User: The target is an RNase III domain-containing protein from Agaricineae.

Target sequence: MQRSVVALIHSRDFSFALPPLTQRAWPMLCDDLDRERLEFLGDALIGSAISEILFHCRPNEGPGFYTNARMVLVANSTFAHLMQKVGLFELCGTAKKAGDAFETVLAAFHHEFGPQAFQTYLRKSFSPLIESVGSACDRYQCV

Starting nanobody: QVQLQESGGGLVQAGGSLRLSCAASGNTFNIYAMGWYRQAPGKEREFVAAIIFIGNTKYADSVKGRFTISRDNAKNTVYLQMNSLKPEDTAVYYCASNKGEYWGQGTQVTVSS

A model of the two together, with the target as the first chain:
């Protein structure tokens, strides 16, 4: 699971972009307390959204598969590789810091644009990674 | 389309200070990082400083402790405070977004001995 996800992220065929970041988000992201609160929220929001996508896209699997797949998909190392793909890893410094930054920007996106935009973004952006950890969603659109 | 506009360059004596500004305008909602690069005559463009959306900063070793990058969170504007300037800092300074996706026109900084 993990090795295939990392290989996919760094392949030429994989594209990834962070969600829109408006002027209103920058003040919160630069404030230490607000950034930590967004990071905390983002961790839970991403895990919940990925769990829902797995539930719908892999209806014939069990909770053991969902737990293992989610653990890989929402790992800080996975987020750090995504941040490397968009060219921001070096500015974050470490895998942990890059993962925290990823969670934080996604939480800011959720905060400004709401849960529907957030779910749609994650479904589109993570569909290739979810496919990499298992079979494609053949009866439920994961886009 | 993003437009980056530098200002604040000029001529200064060694040991002096300058503050550069870079204002971003246009379709700025995909800017996650802003920074400064410089190019002296006959040399390659080199990294100076950057700041990202979580407030993290990075500096070239040659400017650490002398230069400070900051951002006005309300205005899509970054600043480079340059203190203890040396003749070796003489260059055209370029503002860049997202590690060079967009570039400004450059502003000349000249440090005389």
């Amino acid at each position: 699971m993990q090795r295939s996800v990392v290989a996919l992220i760094h392949s030429r065929d994989f594209s990834f972009a962070l969600p829109p970041l408006t002027q209103r988000a920058w003040p919160m992201l630069c404030d230490d307390l607000d950034r930590e609160r967004l990071e905390f929220l983002g961790d839970a929001l991403i895990g919940s959204a990925i769990s829902e996508i797995l539930f719908h896209c892999r209806p014939n699997e069990g909770p053991g598969f969902y737990t293992n797949a989610r653990m890989v998909l929402v790992a800080n190392s996975t987020f750090a590789h995504l941040m490397q793909k968009v060219g921001l890893f070096e500015l974050c410094g470490t895998a942990k810091k890059a993962g925290d930054a990823f969670e934080t920007v996604l939480a800011a996106f959720h905060h400004e644009f709401g849960p529907q935009a957030f779910q749609t973004y994650l479904r589109k952006s993570f569909s290739p990674l979810i496919e990499s950890v298992g079979s494609a969603c053949d009866r439920y659109q994961c886009v | 389309q993003v437009q980056l506009q530098e200002s604040g360059g000029g001529l200064v004596q060694a040991g002096g200070s300058l503050r550069l500004s870079c204002a971003a305008s246009g379709n700025t909602f995909n800017i996650y990082a802003m920074g400064w690069y410089r190019q002296a005559p006959g040399k390659e463009r080199e990294f100076v400083a950057a700041i990202i959306f979580i407030g993290n900063t990075k500096y070239a070793d040659s400017v650490k402790g002398r230069f400070t990058i900051s951002r006005d969170n309300a205005k899509n504007t970054v600043y480079l405070q340059m203190n203890s300037l040396k003749p070796e800092d003489t260059a055209v300074y370029y503002c860049a977004s997202n590690k060079g996706e967009y570039w400004g026109q450059g502003t000349q900084v000249t440090v005389s001995s």

Model: Structures and outcomes are computed, not measured, with each effect judged by comparing predicted interfaces.

User: Binder N30 only grazes target P20. What does N to L at position 30 do?

Model: This design is predicted to bind better and becomes the reference. L30 rests against target L21 and W26 and takes over binder F29's backbone hydrogen bond with L21. Leucine probably suits that greasy patch better than a polar amide.

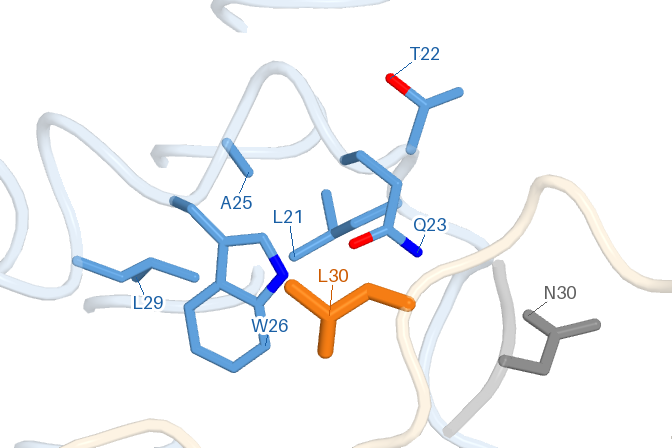
N to L at position 30, old side chain gray and new orange, with target L21 and W26 in blue. In every panel, a dashed line is a polar contact in that particular model; the text goes by what most predictions agree on, which may be fewer bonds.

User: Binder F29 touches target P20, T22 and Q23, binder F53 meets target W26, L29, A101 and V105, and binder N98 hydrogen-bonds to target V86. What about F to V at position 29, F to Y at 53 and N to Q at 98?

Model: Together they rank lower. V29 keeps only the Q23 bond, while Y53 adds a bond to target A101 and Q98 reaches target L88. Lost packing or a buried hydroxyl may be costly, but no mutation is isolated.

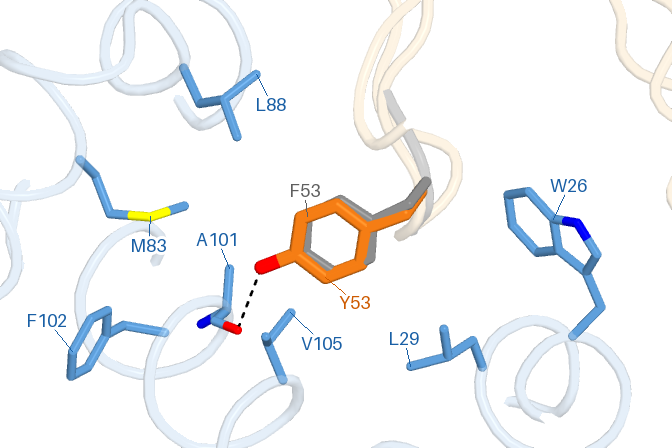
F to Y at position 53, amid target W26, L29, A101 and V105.

User: Binder K99 bonds to target K85's backbone and touches V86 and G87. And K to I at position 99?

Model: The ranking hardly moves, so the reference stays. I99 touches only target G87, suggesting the lysine's bond is dispensable here.

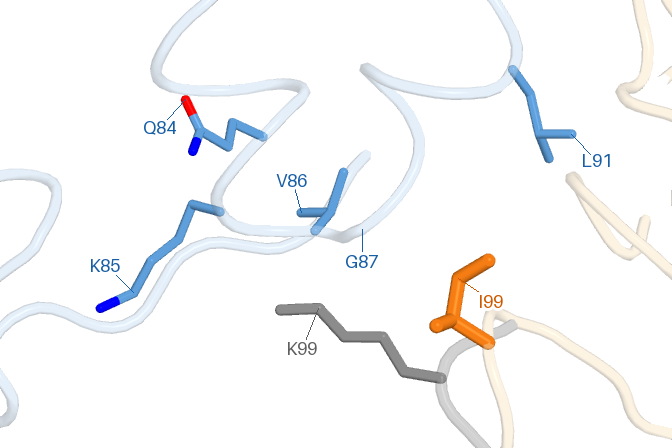
K to I at position 99, beside target K85, V86 and G87.

User: What about F to L at position 53, in the pocket of target W26, L29, A101 and V105?

Model: It ranks far lower. The nanobody cannot be placed reliably, so its contacts are unknown. Leucine may be too small to replace the ring.

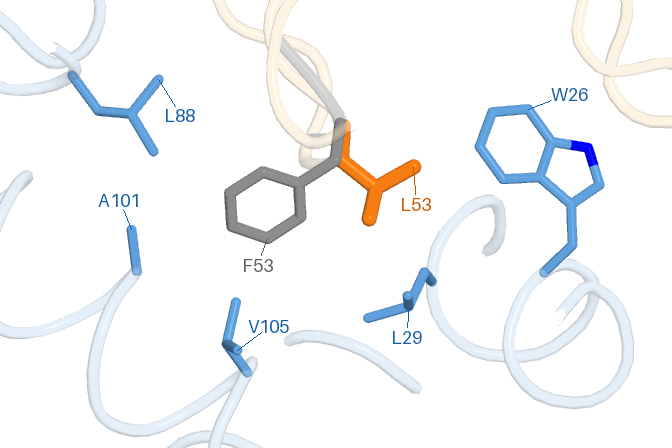
F to L at position 53, with target W26, L29, A101 and V105.

User: Binder N56 hydrogen-bonds to target L91's backbone. How does N to K at position 56 fare?

Model: It is computed to be strongly unfavorable. The bond disappears and K56 sits near target K97, where the positive charges likely repel.

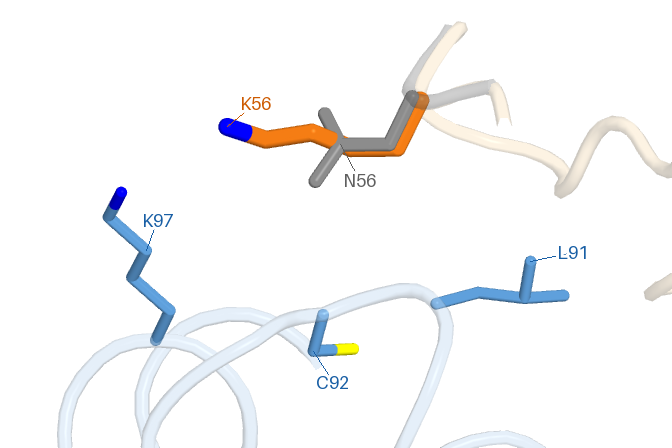
N to K at position 56, near target L91, C92 and K97.

User: Binder F29 touches target P20, T22 and Q23, binder L30 meets target L21 and W26, and binder N98 bonds to target V86. What of F to L at position 29, L to V at 30 and N to V at 98?

Model: The combination ranks higher and is the new reference. Binder L29 takes over the backbone bond to target L21 and lies against L21, T22, Q23 and W26. V30 has no stable contact, and V98 meets target L91. Better nonpolar packing in CDR1 and CDR3 is plausible, though the credit cannot be divided.

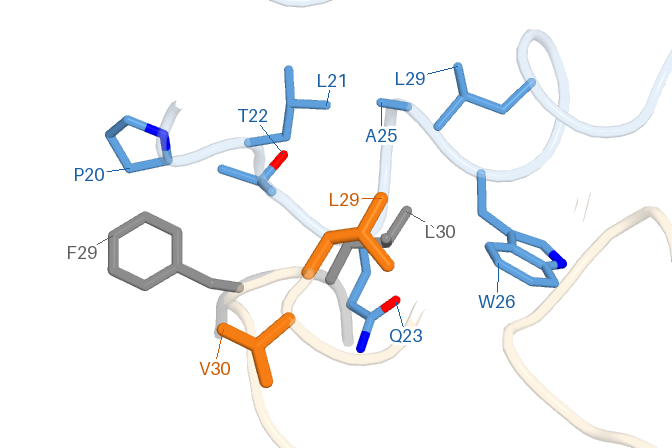
F to L at position 29 and L to V at 30, along target L21, T22, Q23 and W26.

User: Binder N56 now bonds to the backbones of target L91 and C92. What about N to F at position 56?

Model: The design is predicted to bind much worse. F56 leans on target C92 and K97, but its ring cannot hydrogen-bond. As with lysine, losing the amide's bonding probably matters.

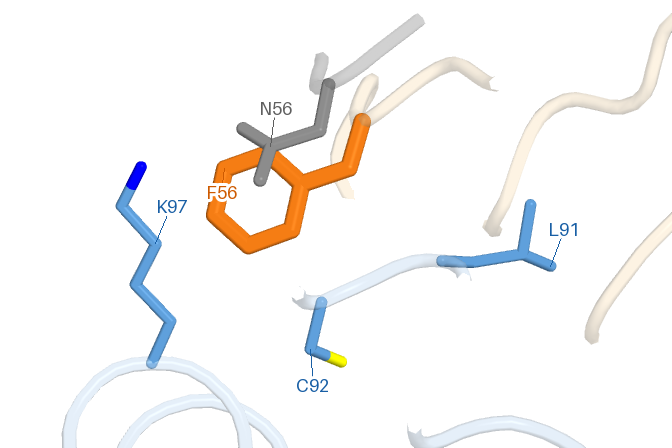
N to F at position 56, with target L91, C92 and K97.

User: Binder L29 spans target L21, T22, Q23 and W26. What happens with L to F at position 29?

Model: The reversal is computed to be unfavorable. F29 touches only target P20 and T22 and loses the L21 bond, perhaps because the ring does not fit where leucine sits.

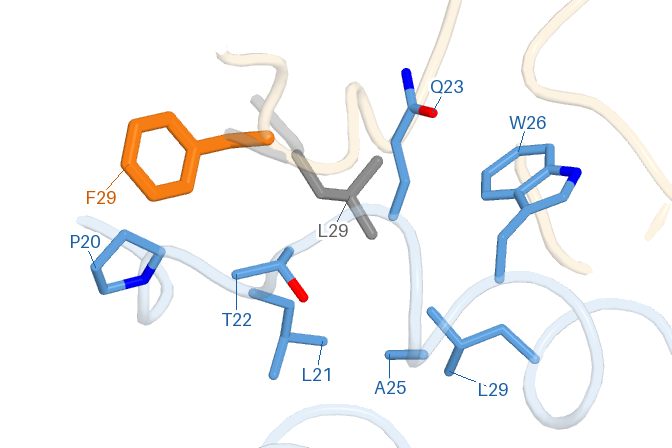
L to F at position 29, beside target P20, L21, T22 and W26.

User: Binder F53 now contacts target W26, L29, R35, A101 and V105. And F to M at position 53?

Model: That ranks far below the reference. M53 retains only target W26 and L29, so a flexible chain seems to underfill the pocket.

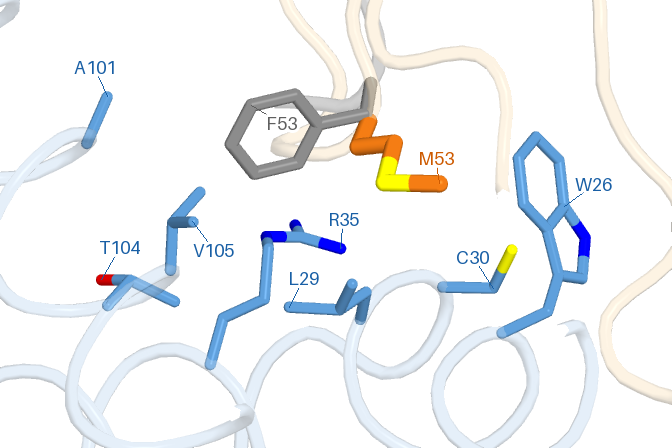
F to M at position 53, amid target W26, L29, R35 and V105.

User: Binder L29 bonds to target L21, binder I54 meets target R35 and C92, and binder V98 touches target L91. What about L to N at position 29, I to Y at 54 and V to I at 98?

Model: This set is predicted to bind far worse. N29 merely brushes the target, Y54 still touches R35 but loses its backbone bond there and the C92 contact, and I98 shifts to target G87. Any of these could contribute.

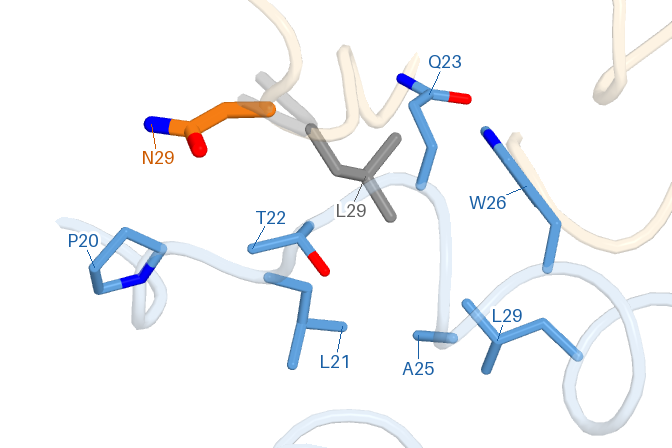
L to N at position 29, along target P20, L21, T22 and Q23.

User: Binder K99 bonds to target K85 and touches V86. How about K to L at position 99?

Model: It ranks much lower. L99 touches only target G87, and binder T28 and N76 lose bonds to target Q23. Isoleucine makes the same local contact harmlessly in the earlier reference, so that contact does not explain the drop.

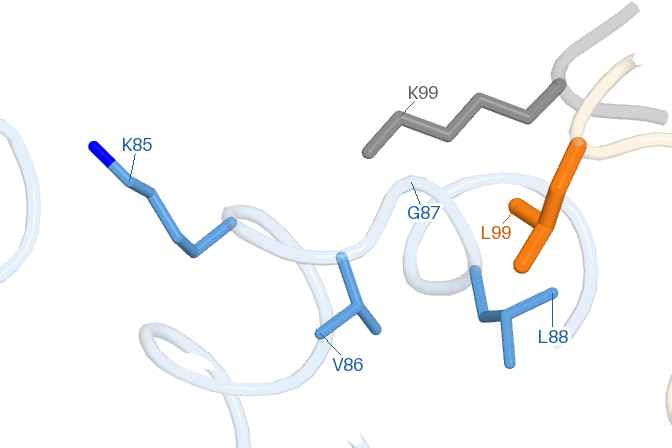
K to L at position 99, near target K85, V86 and G87.

User: Binder G26 skims target Q23, binder N27 touches target T22 and pairs backbones with Q23, and binder A50 meets target L91. What of G to V at position 26, N to Y at 27 and A to G at 50?

Model: They are computed to be highly unfavorable. V26 finds no lasting partner, Y27 touches T22 and Q23 without the bond, and G50 scarcely reaches L91. The lost bond and lost methyl group may both matter.

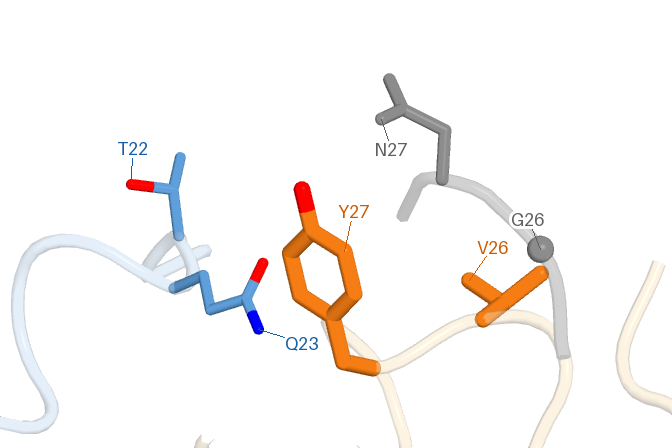
G to V at position 26 and N to Y at 27, beside target T22 and Q23.

User: What about L to S at position 29, where leucine contacts target L21, T22, Q23 and W26?

Model: It ranks about level, and the reference keeps leucine. S29 touches target P20 and makes a backbone hydrogen bond with Q23. That may offset the lost packing, so leucine appears replaceable.

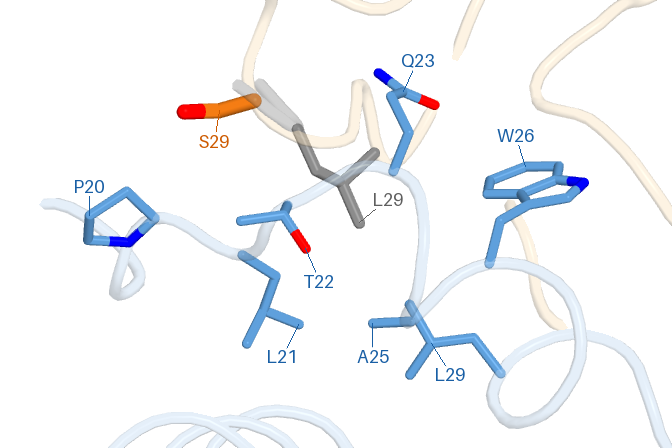
L to S at position 29, with target P20, L21, Q23 and W26.

User: And F to W at position 53, whose ring meets target W26, L29, R35, A101 and V105?

Model: Predicted binding is much worse. W53 trades target R35 for M83, while binder I54 loses target C92 and binder R71 loses its bond to target C30. The larger ring may displace its neighbors.

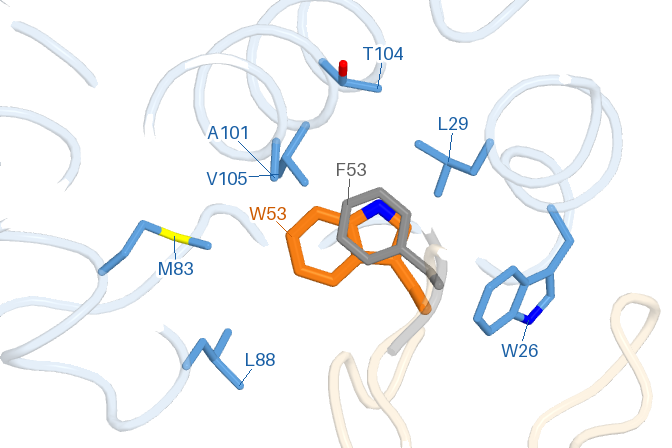
F to W at position 53, amid target W26, M83, A101 and V105.

User: Binder I54 touches target R35 and C92, with a backbone bond to R35. What does I to V at position 54 do?

Model: The design ranks far lower. V54 touches target R35 and A101 but loses the bond and C92. Isoleucine's extra carbon may help seat CDR2.

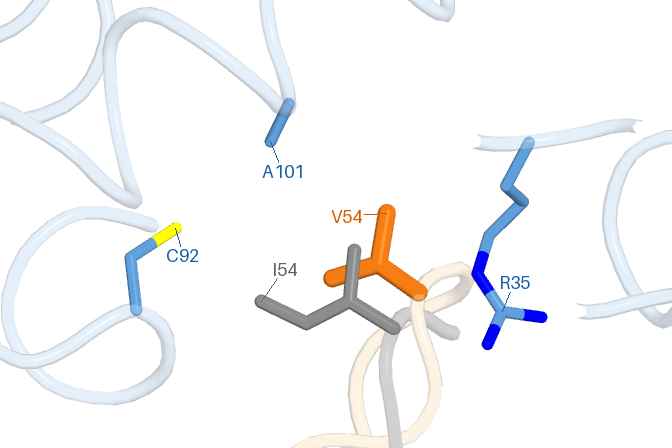
I to V at position 54, near target R35, C92 and A101.

User: Binder Y32 lies against target L18, L88 and V105. How about Y to W at position 32?

Model: This mutation is computed to be very unfavorable. W32 adds target L21, but binder F53 loses target R35 and binder I54 loses target C92. The added bulk probably shifts CDR2.

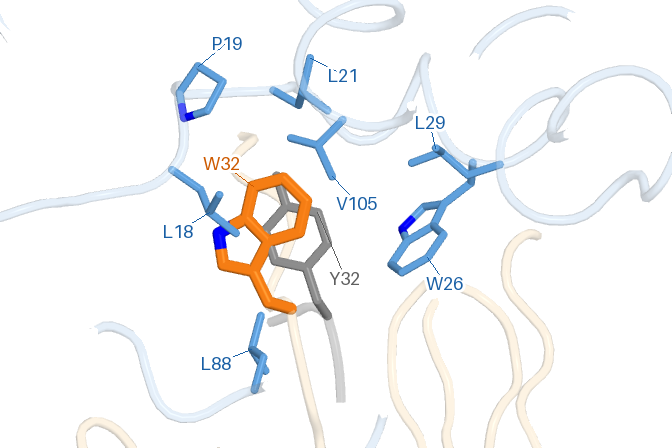
Y to W at position 32, with target L18, L21, L88 and V105.

User: Which design is best overall?

Model: The reference carrying F to L at position 29, N to V at 30 and N to V at 98, which is predicted to bind far better than the start.

Its sequence: QVQLQESGGGLVQAGGSLRLSCAASGNTLVIYAMGWYRQAPGKEREFVAAIIFIGNTKYADSVKGRFTISRDNAKNTVYLQMNSLKPEDTAVYYCASVKGEYWGQGTQVTVSS

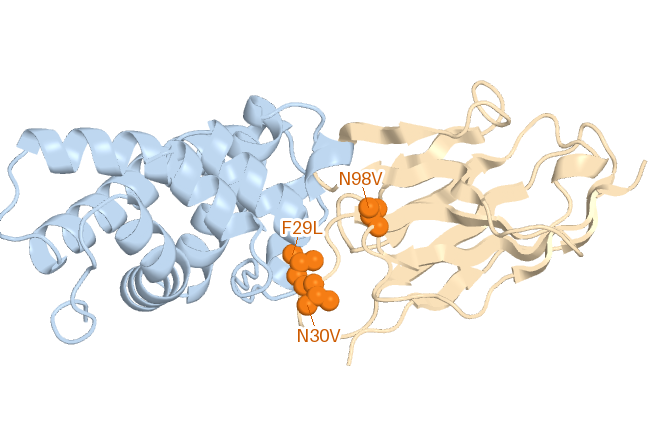
The final complex, target pale blue and binder pale orange, with side chains that differ from the start as orange spheres.

User: What does this target want from a binder?

Model: The predictions favor a closely fitted CDR2: F53 in the pocket of target W26, L29, A101 and V105, I54 against target R35 and C92, and N56's small amide bonding to the target backbone at L91 and C92. In CDR1 they favor Y32 on target L18, L88 and V105, and leucine or serine over phenylalanine at 29, with backbone bonds to target L21 or Q23. Binder V30 and V98 are supported only in combination, and lysine is the safer choice at 99.

They disfavor resizing the binder's side chain at 53, shortening it at 54, tryptophan at 32, leucine at 99, and a positive charge or aromatic ring at 56, near target K97.